The target was a DUF1433 domain-containing protein from Bacillaceae.

Target sequence: MKSVYICLISLLVLLSGCNENATDDETISKARDTVESYLIHNYKDIDQIEFDKDTTSPMGGMMISGIVNGNEKATFSIDVEVENDFSVGSIGKGEEFPERKQECIEKTCDY

Starting binder sequence: MNNFSIKEPEAIKKMFERYKDELLEAGKRRGLSEKEVYEIFLEIAKEYIFDSKRDMINITKRALA

Co-folded model of the target and the binder:
Amino acid sequence: MKSVYICLISLLVLLSGCNENATDDETISKARDTVESYLIHNYKDIDQIEFDKDTTSPMGGMMISGIVNGNEKATFSIDVEVENDFSVGSIGKGEEFPERKQECIEKTCDY
Amino acid sequence: MNNFSIKEPEAIKKMFERYKDELLEAGKRRGLSEKEVYEIFLEIAKEYIFDSKRDMINITKRALA
């Protein structure tokens, strides 16, 4: 039962987006991958990342939120600019979020 | 590090008034009232530290959209 539905959805994934749920899932996954890379390359002491299940997907962007290191006070909320090659825009950080790597303060490090 | 945080109620209110038109426009699609937009702005100010004032406004606008 699940396998038939998954095959149908995969087969009907159109580049034009008739099946928006499949497109949104792939977009969310890419945004999360980008956030993971951004955090690991730009912040100290990123040991693990947990993403919130709820995402906000405004036009041209996506809000990706979560916590790092299992610390409920090490929260993040990140604007991912989907239309700009998934570049990271703005970040909101909880009070115990790790510090940025010193070499990345003046200019964002590649991710 | 240039971290921006605003926690004092009067300072939050002043910043909201400065950016009010932009924030209200961002909440318009959802039909948010000024009071509802302000409550979200207040929650964002309370919950996060930002790199700049502009970053706080940008995150708030995404939350409002």
């Amino acid at each position: 039962m699940k396998s038939v539905y998954i095959c149908l959805i995969s087969l009907l994934v159109l580049l034009s987006g008739c099946n928006e749920n499949a497109t949104d899932d792939e977009t969310i996954s890419k945004a999360r991958d980008t956030v993971e890379s951004y955090l690991i390359h730009n912040y100290k002491d990123i040991d693990q990342i947990e993403f919130d299940k709820d995402t906000t997907s405004p036009m041209g962007g996506m809000m990706i939120s979560g916590i790092v290191n299992g610390n409920e006070k090490a929260t993040f909320s990140i604007d991912v600019e989907v239309e700009n090659d998934f570049s990271v825009g703005s970040i909101g950080k909880g009070e115990e979020f790790p510090e940025r790597k010193q070499e990345c303060i003046e200019k964002t490090c590649d991710y | 590090m240039n971290n921006f945080s605003i926690k004092e109620p009067e300072a939050i209110k002043k910043m909201f008034e400065r950016y009010k038109d932009e924030l209200l426009e961002a909440g318009k699609r959802r039909g948010l009232s000024e009071k509802e937009v302000y409550e979200i702005f207040l929650e964002i100010a309370k919950e996060y530290i930002f790199d700049s004032k502009r970053d706080m406004i940008n995150i708030t606008k995404r939350a409002l959209a």

Every structure and effect reported here came from computational prediction of the interface, not from measurement.

## Variant 1: Ile49 to Leu

The binder with Ile49 to Leu was predicted to bind about as avidly as the starting design, which remained the running best. Both residues at this loop position made a backbone-to-backbone hydrogen bond with target Lys93, and leucine also rested against target Glu95. Elsewhere, binder Asp51 gained a hydrogen bond to target Tyr43, while binder Met1 left target Ile105. Exchanging two similar hydrophobic side chains apparently mattered little in this setting.

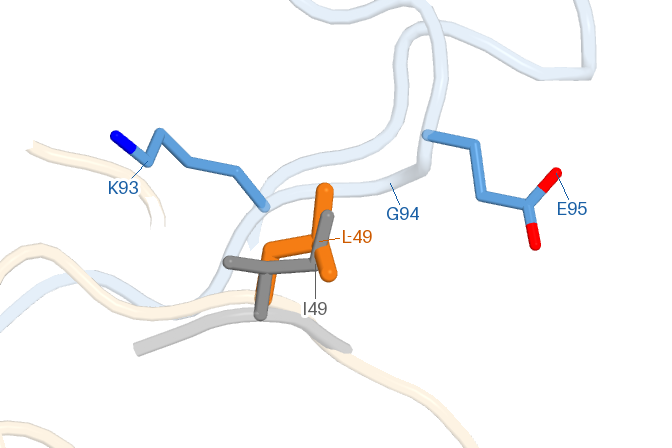
Binder Ile49 to Leu, with the old side chain in gray, the new one in orange, and target Lys93, Gly94 and Glu95 in blue. Throughout, dashed lines are the polar contacts of just the one model drawn; the description keeps to bonds found in a majority of the models.

## Variant 2: Met1 to Ser, Ile59 to Phe, Arg62 to Phe

Together, Met1 to Ser, Ile59 to Phe and Arg62 to Phe gave a predicted improvement in binding, and all three were carried forward. In the binder's third helix, Phe59 kept isoleucine's contacts with target Met63, Ser90 and Ile91 and added Ser77 and Gly92. Phe62 gave up arginine's salt bridge to target Asp79, hydrogen bond to the Met59 backbone and contact with Pro58, and lay against Gly61, Met62, Met63 and Asp79. Ser1 touched target Glu99 in place of Ile105.

The binder also shifted. Its Asn2, Phe50 and Asp51 gained contacts with target Ile105, Ile91 and Tyr43, respectively, while its Tyr48 left target Lys93 and its Asp55 lost its hydrogen bond and packing with target Ser90. Flat rings plausibly suited these target strands, where glycines and serines leave room for close approach, but no single replacement could be credited.

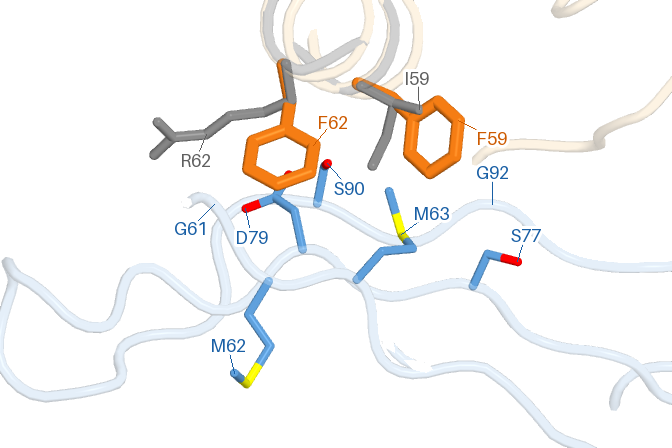
Binder Arg62 to Phe and Ile59 to Phe near target Gly61, Met62, Met63, Ser77, Asp79, Ser90 and Gly92, with the old binder laid onto the new pose.

## Variant 3: Phe59 to Leu

As modelled, Phe59 to Leu was a loss for binding against the running best. Phenylalanine had spanned target Met63, Ser77, Ser90, Ile91 and Gly92, whereas leucine packed only against Met63 and made a backbone hydrogen bond with Ser90. Hydrophobic character alone seemed insufficient without the ring's breadth, and Phe59 stayed.

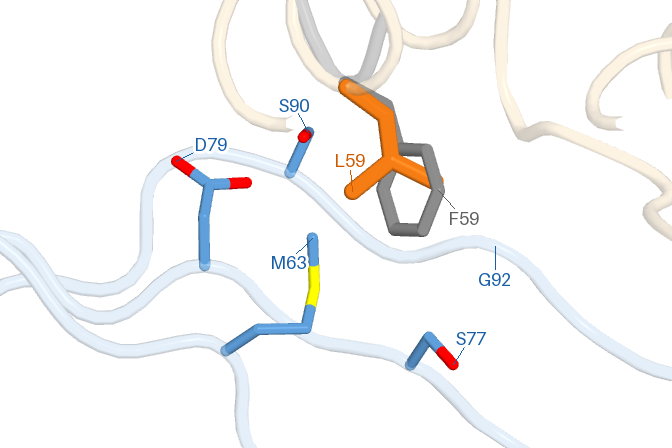
Binder Phe59 to Leu near target Met63, Ser77, Ser90 and Gly92, with the old binder laid onto the new pose.

## Variant 4: Asp51 to Trp

The binder with Asp51 to Trp was expected to bind far less avidly than the running best. From the binder's loop, aspartate had hydrogen-bonded to target Tyr43 and formed salt bridges with Lys93 and Arg100. With tryptophan, the binder could not be placed reliably. A bulky ring probably fitted poorly among these polar partners.

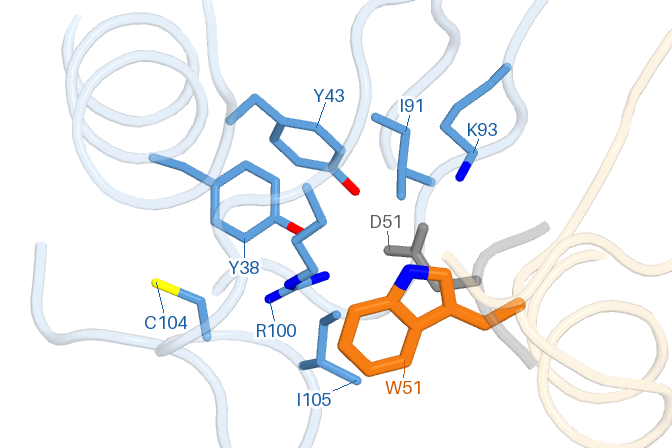
Binder Asp51 to Trp, shown with target Tyr38, Tyr43, Lys93 and Arg100.

## Variant 5: Ile49 to Leu, Phe50 to Trp, Phe59 to Trp

Combining Ile49 to Leu, Phe50 to Trp and Phe59 to Trp brought a predicted impairment of binding. In the running best, Ile49 lay against target Lys93 and Glu95, while Phe50 and Phe59 both touched target Ile91 and Gly92. The variant had no dependable bound arrangement. Two larger rings may have crowded that shared patch, although the individual effects were not separated.

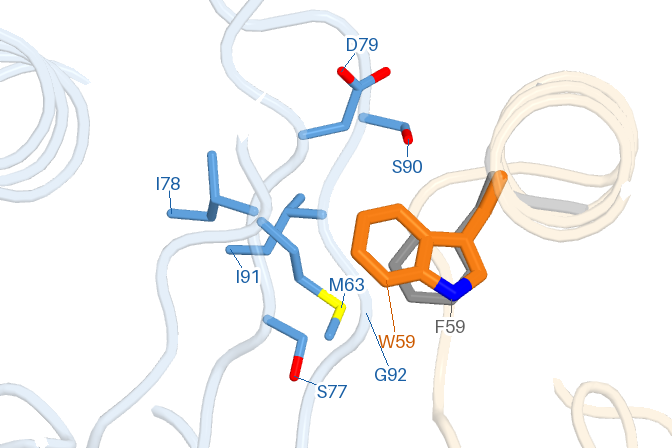
Binder Phe59 to Trp, shown with target Met63, Ser77, Ser90, Ile91 and Gly92.

## Variant 6: Ala65 to Gln

By the prediction, Ala65 to Gln was a gain for binding, and this variant became the running best. Alanine, the binder's last residue, had only grazed target Met59, and glutamine only grazed target Pro58. Such faint contacts did not explain the gain.

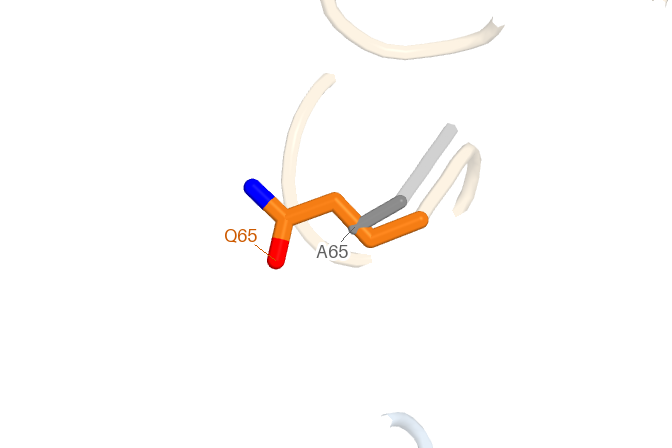
Binder Ala65 to Gln, with no target residue close enough to be drawn.

## Variant 7: Asp51 to Trp

With Gln65 in place, the binder with Asp51 to Trp was predicted to bind far less avidly than the running best. The replacement again removed the side chain that engaged target Tyr43, Lys93 and Arg100, and again left the binder's position uncertain. The same result in two backgrounds strengthened the inference that this polar site disfavored a large aromatic group.

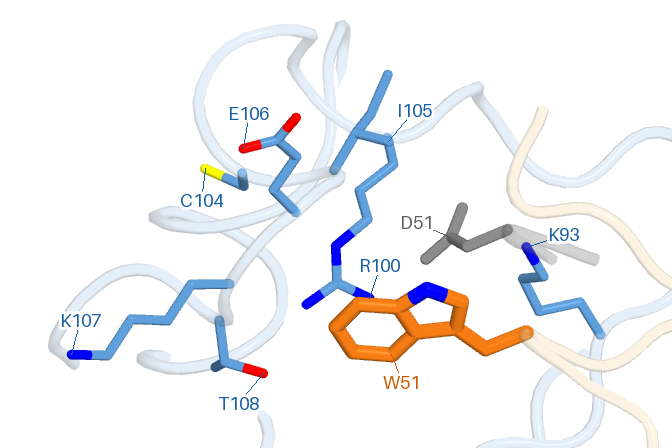
Binder Asp51 to Trp, shown with target Lys93, Arg100 and Cys104 through Thr108.

## Variant 8: Phe59 to Gln

Phe59 to Gln amounted to a large computed impairment of binding and was not kept. Glutamine still touched target Met63 and formed hydrogen bonds to Ser90 and the backbone of Ser77, but lost the ring's wider packing. Binder Tyr48 also traded its hydrogen bond to target Ser77 for contact with Lys93. Polar groups must shed water to pair at an interface, which may be why the new bonds did not repay the lost packing.

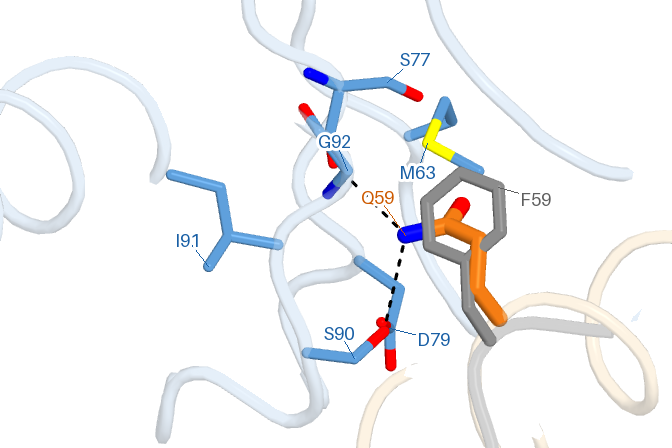
Binder Phe59 to Gln, shown with target Met63, Ser77, Ser90, Ile91 and Gly92.

## Variant 9: Asp51 to Asn

As computed, Asp51 to Asn was a gain for binding, and it joined the running best. Asparagine kept the hydrogen bond to target Tyr43. The salt bridges gave way to a hydrogen bond with target Lys93 and packing against Arg100. A neutral amide of nearly the same size may have served the same partners at a lower cost of leaving water, so nearby positive charges did not necessarily call for an acid.

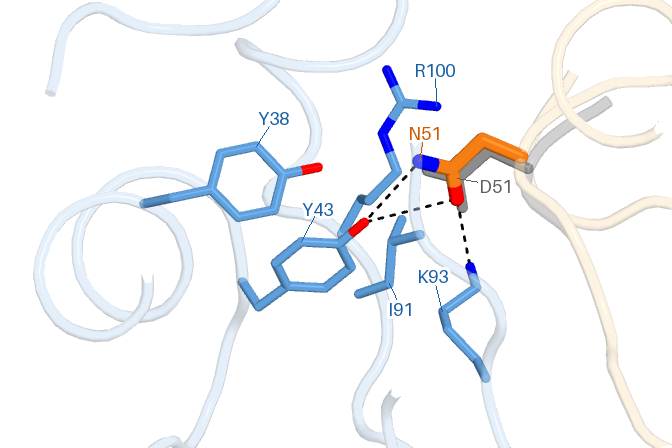
Binder Asp51 to Asn, shown with target Tyr38, Tyr43, Ile91, Lys93 and Arg100.

## Variant 10: Phe62 to Trp

The binder with Phe62 to Trp was expected to bind less avidly than the running best. Tryptophan retained contacts with target Pro58, Met62, Met63 and Asp79 but lost Gly61. One helical turn away, binder Phe59 also lost contact with target Gly92. The larger ring may have kept the helix from settling closely over these glycines.

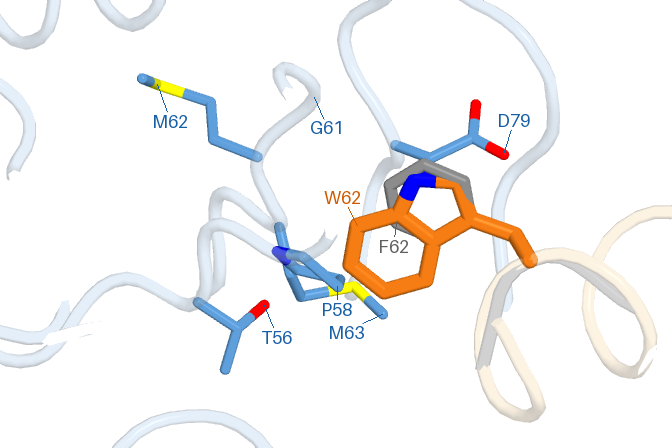
Binder Phe62 to Trp near target Pro58, Gly61, Met62, Met63 and Asp79, with the old binder laid onto the new pose.

## Variant 11: Asp55 to Arg, Phe59 to Leu, Phe62 to Asn

Asp55 to Arg, Phe59 to Leu and Phe62 to Asn jointly caused a severe predicted impairment of binding. Asp55 had only brushed target Ser90, but the two phenylalanines had covered the strands around target Met63. No trustworthy placement emerged for the variant. Removing both rings was a plausible cause, consistent with the earlier Leu59 result, though arginine could also have contributed.

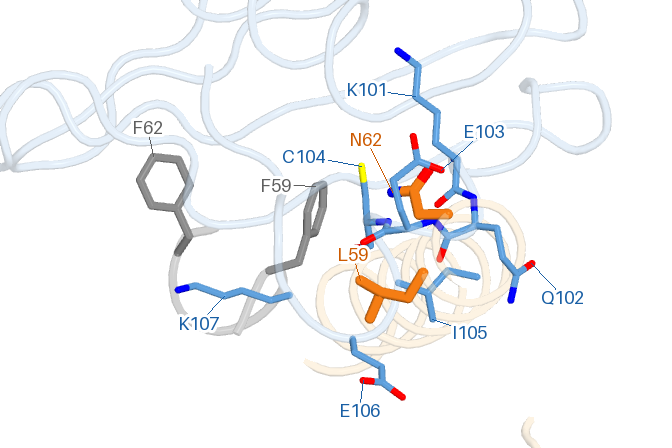
Binder Phe59 to Leu and Phe62 to Asn, shown with target Lys101 through Lys107, with the variant laid onto the earlier design's pose.

## Variant 12: Tyr48 to Thr

In the model, Tyr48 to Thr was a large loss for binding. This loop tyrosine had lain against target Ser77 and Gly92 and hydrogen-bonded to Ser77. With threonine, the complex was too uncertain to assign contacts. Threonine also carries a hydroxyl, but probably lacked the reach and surface to stand in for the ring.

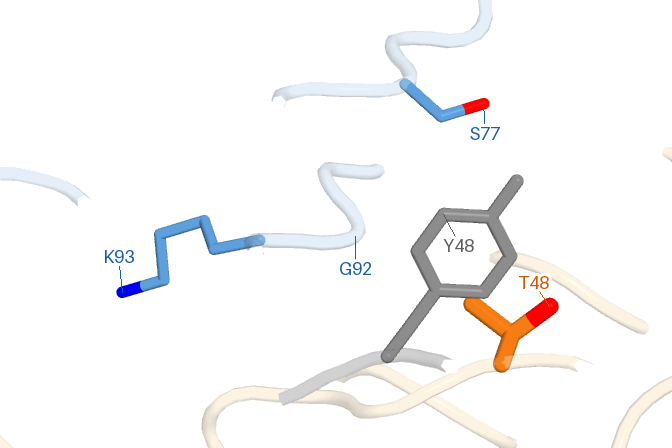
Binder Tyr48 to Thr, shown with target Ser77, Gly92 and Lys93.

## Variant 13: Asn3 to Gln

The binder with Asn3 to Gln was predicted to bind less avidly than the running best. Asparagine had hydrogen-bonded to target Lys93, which glutamine scarcely touched, and binder Tyr48 lost its hydrogen bond to target Ser77. The extra methylene likely carried the amide out of position.

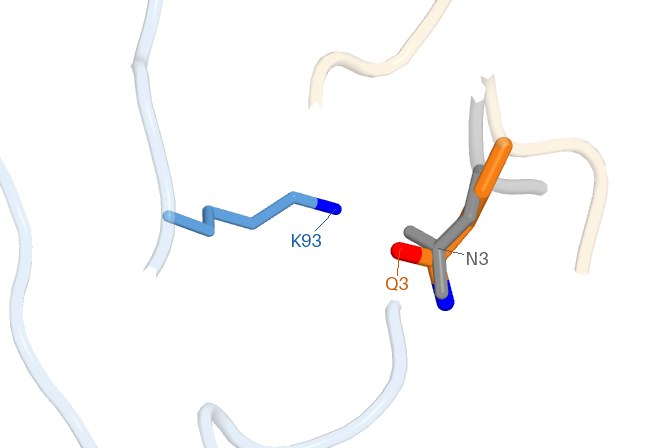
Binder Asn3 to Gln, shown with target Lys93.

## Variant 14: Gln65 to Asn

Gln65 to Asn came out as a predicted impairment of binding, so glutamine stayed. Both side chains made only glancing contact with target Pro58 and Met59, which left the difference unexplained.

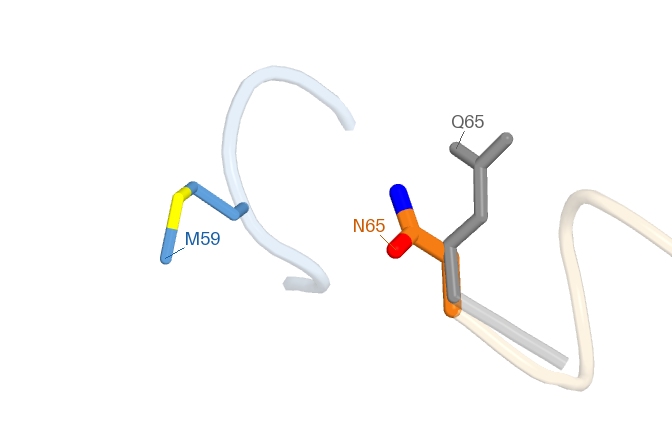
Binder Gln65 to Asn, shown with target Met59.

## Variant 15: Ile49 to Asp

As modelled, Ile49 to Asp was a large loss for binding. Isoleucine had paired its backbone with that of target Lys93 and packed against Lys93 and Glu95. The aspartate variant could not be positioned with confidence. A short acid offers little nonpolar surface, and its charge may have been repelled by target Glu95, problems that leucine had not posed.

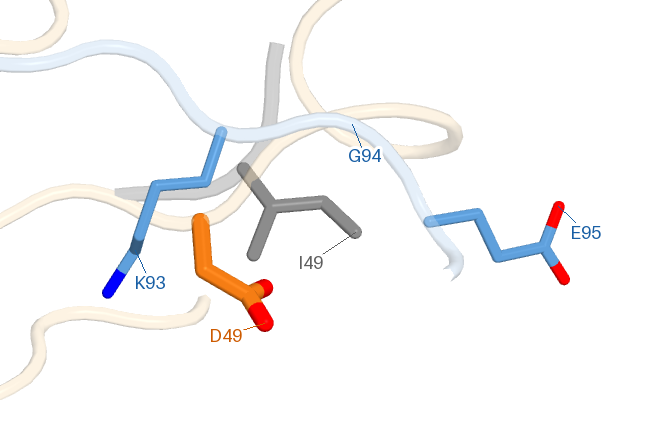
Binder Ile49 to Asp, shown with target Lys93, Gly94 and Glu95.

## Variant 16: Phe59 to Gln

With Asn51 now present, the binder with Phe59 to Gln was expected to bind far less avidly than the running best. The ring that spanned target Met63, Ser77 and Ser90 through Gly92 was gone, and this time no reliable complex emerged. The design evidently still depended on that aromatic packing.

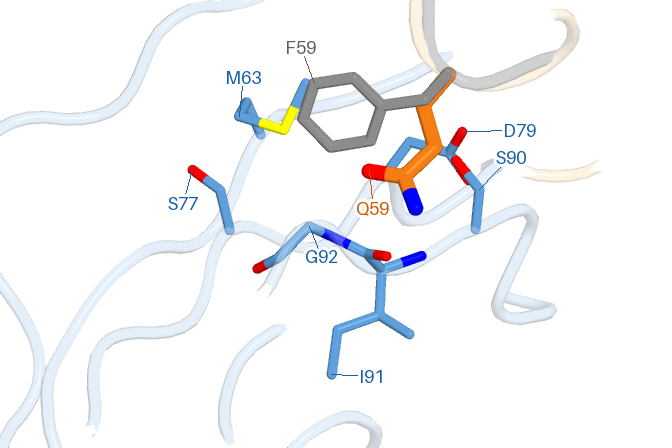
Binder Phe59 to Gln, shown with target Met63, Ser77, Ser90, Ile91 and Gly92, with the variant laid onto the earlier design's pose.

## Variant 17: Asn2 to Glu, Ile49 to Glu, Asn51 to Glu

Together, Asn2 to Glu, Ile49 to Glu and Asn51 to Glu produced a large computed impairment of binding. Glu2 lost asparagine's contact with target Ile105 and found no steady partner. Glu49 kept the backbone hydrogen bond to target Lys93 but lost the packing against Lys93 and Glu95. Glu51 hydrogen-bonded to target Tyr43, touched Lys93 and formed salt bridges with Lys93 and Arg100.

Elsewhere, binder Tyr48 exchanged its hydrogen bond to target Ser77 for contact with Lys93, and binder Phe59 left target Gly92. The salt bridges apparently could not offset these losses, although no one replacement could be blamed.

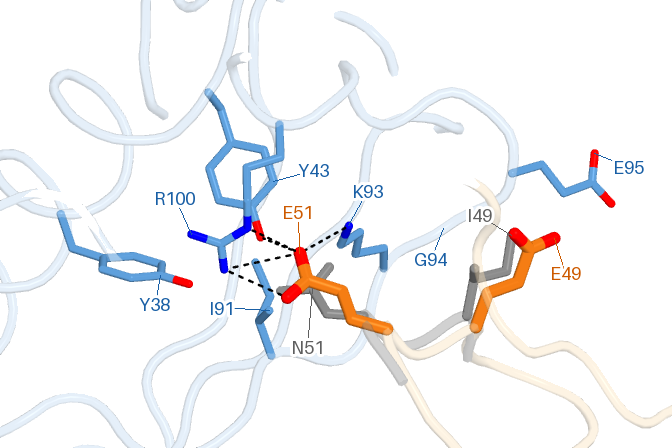
Binder Asn51 to Glu and Ile49 to Glu, shown with target Tyr43, Lys93, Glu95 and Arg100.

## The overall best design

Variant 9 was the overall best, with a confidently modelled interface and far better predicted binding than the start. It carried Met1 to Ser, Asp51 to Asn, Ile59 to Phe, Arg62 to Phe and Ala65 to Gln.

Final binder sequence: SNNFSIKEPEAIKKMFERYKDELLEAGKRRGLSEKEVYEIFLEIAKEYIFNSKRDMINFTKFALQ

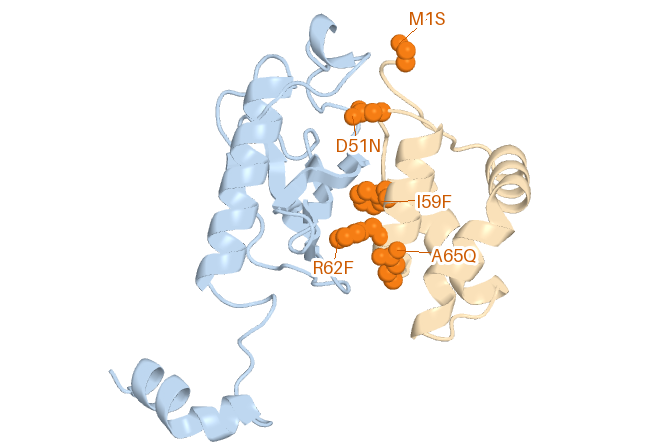
The whole final complex, with the target in pale blue, the binder in pale orange and the side chains that differ from the start as orange spheres.

## What the predictions favored

The predictions favored phenylalanines at binder positions 59 and 62, covering the target strands around Met63, Gly61 and Gly92. In the binder's loop, they favored tyrosine at 48 against target Ser77, a branched hydrophobic residue at 49 alongside target Lys93, and a small neutral amide at 51 among target Tyr43, Lys93 and Arg100. Binder Phe50 added packing against target Ile91 and Gly92, but was never replaced alone. Near the binder's ends, asparagine was preferred at 3, where it hydrogen-bonded to target Lys93, and glutamine at 65, for no evident structural reason.

The binder replacements to avoid, by these predictions, were leucine or glutamine at 59, tryptophan at 51 or 62, threonine at 48 and aspartate at 49. Overall, the modelled target favored closely fitting rings and amides of suitable length over extra bulk or added salt bridges.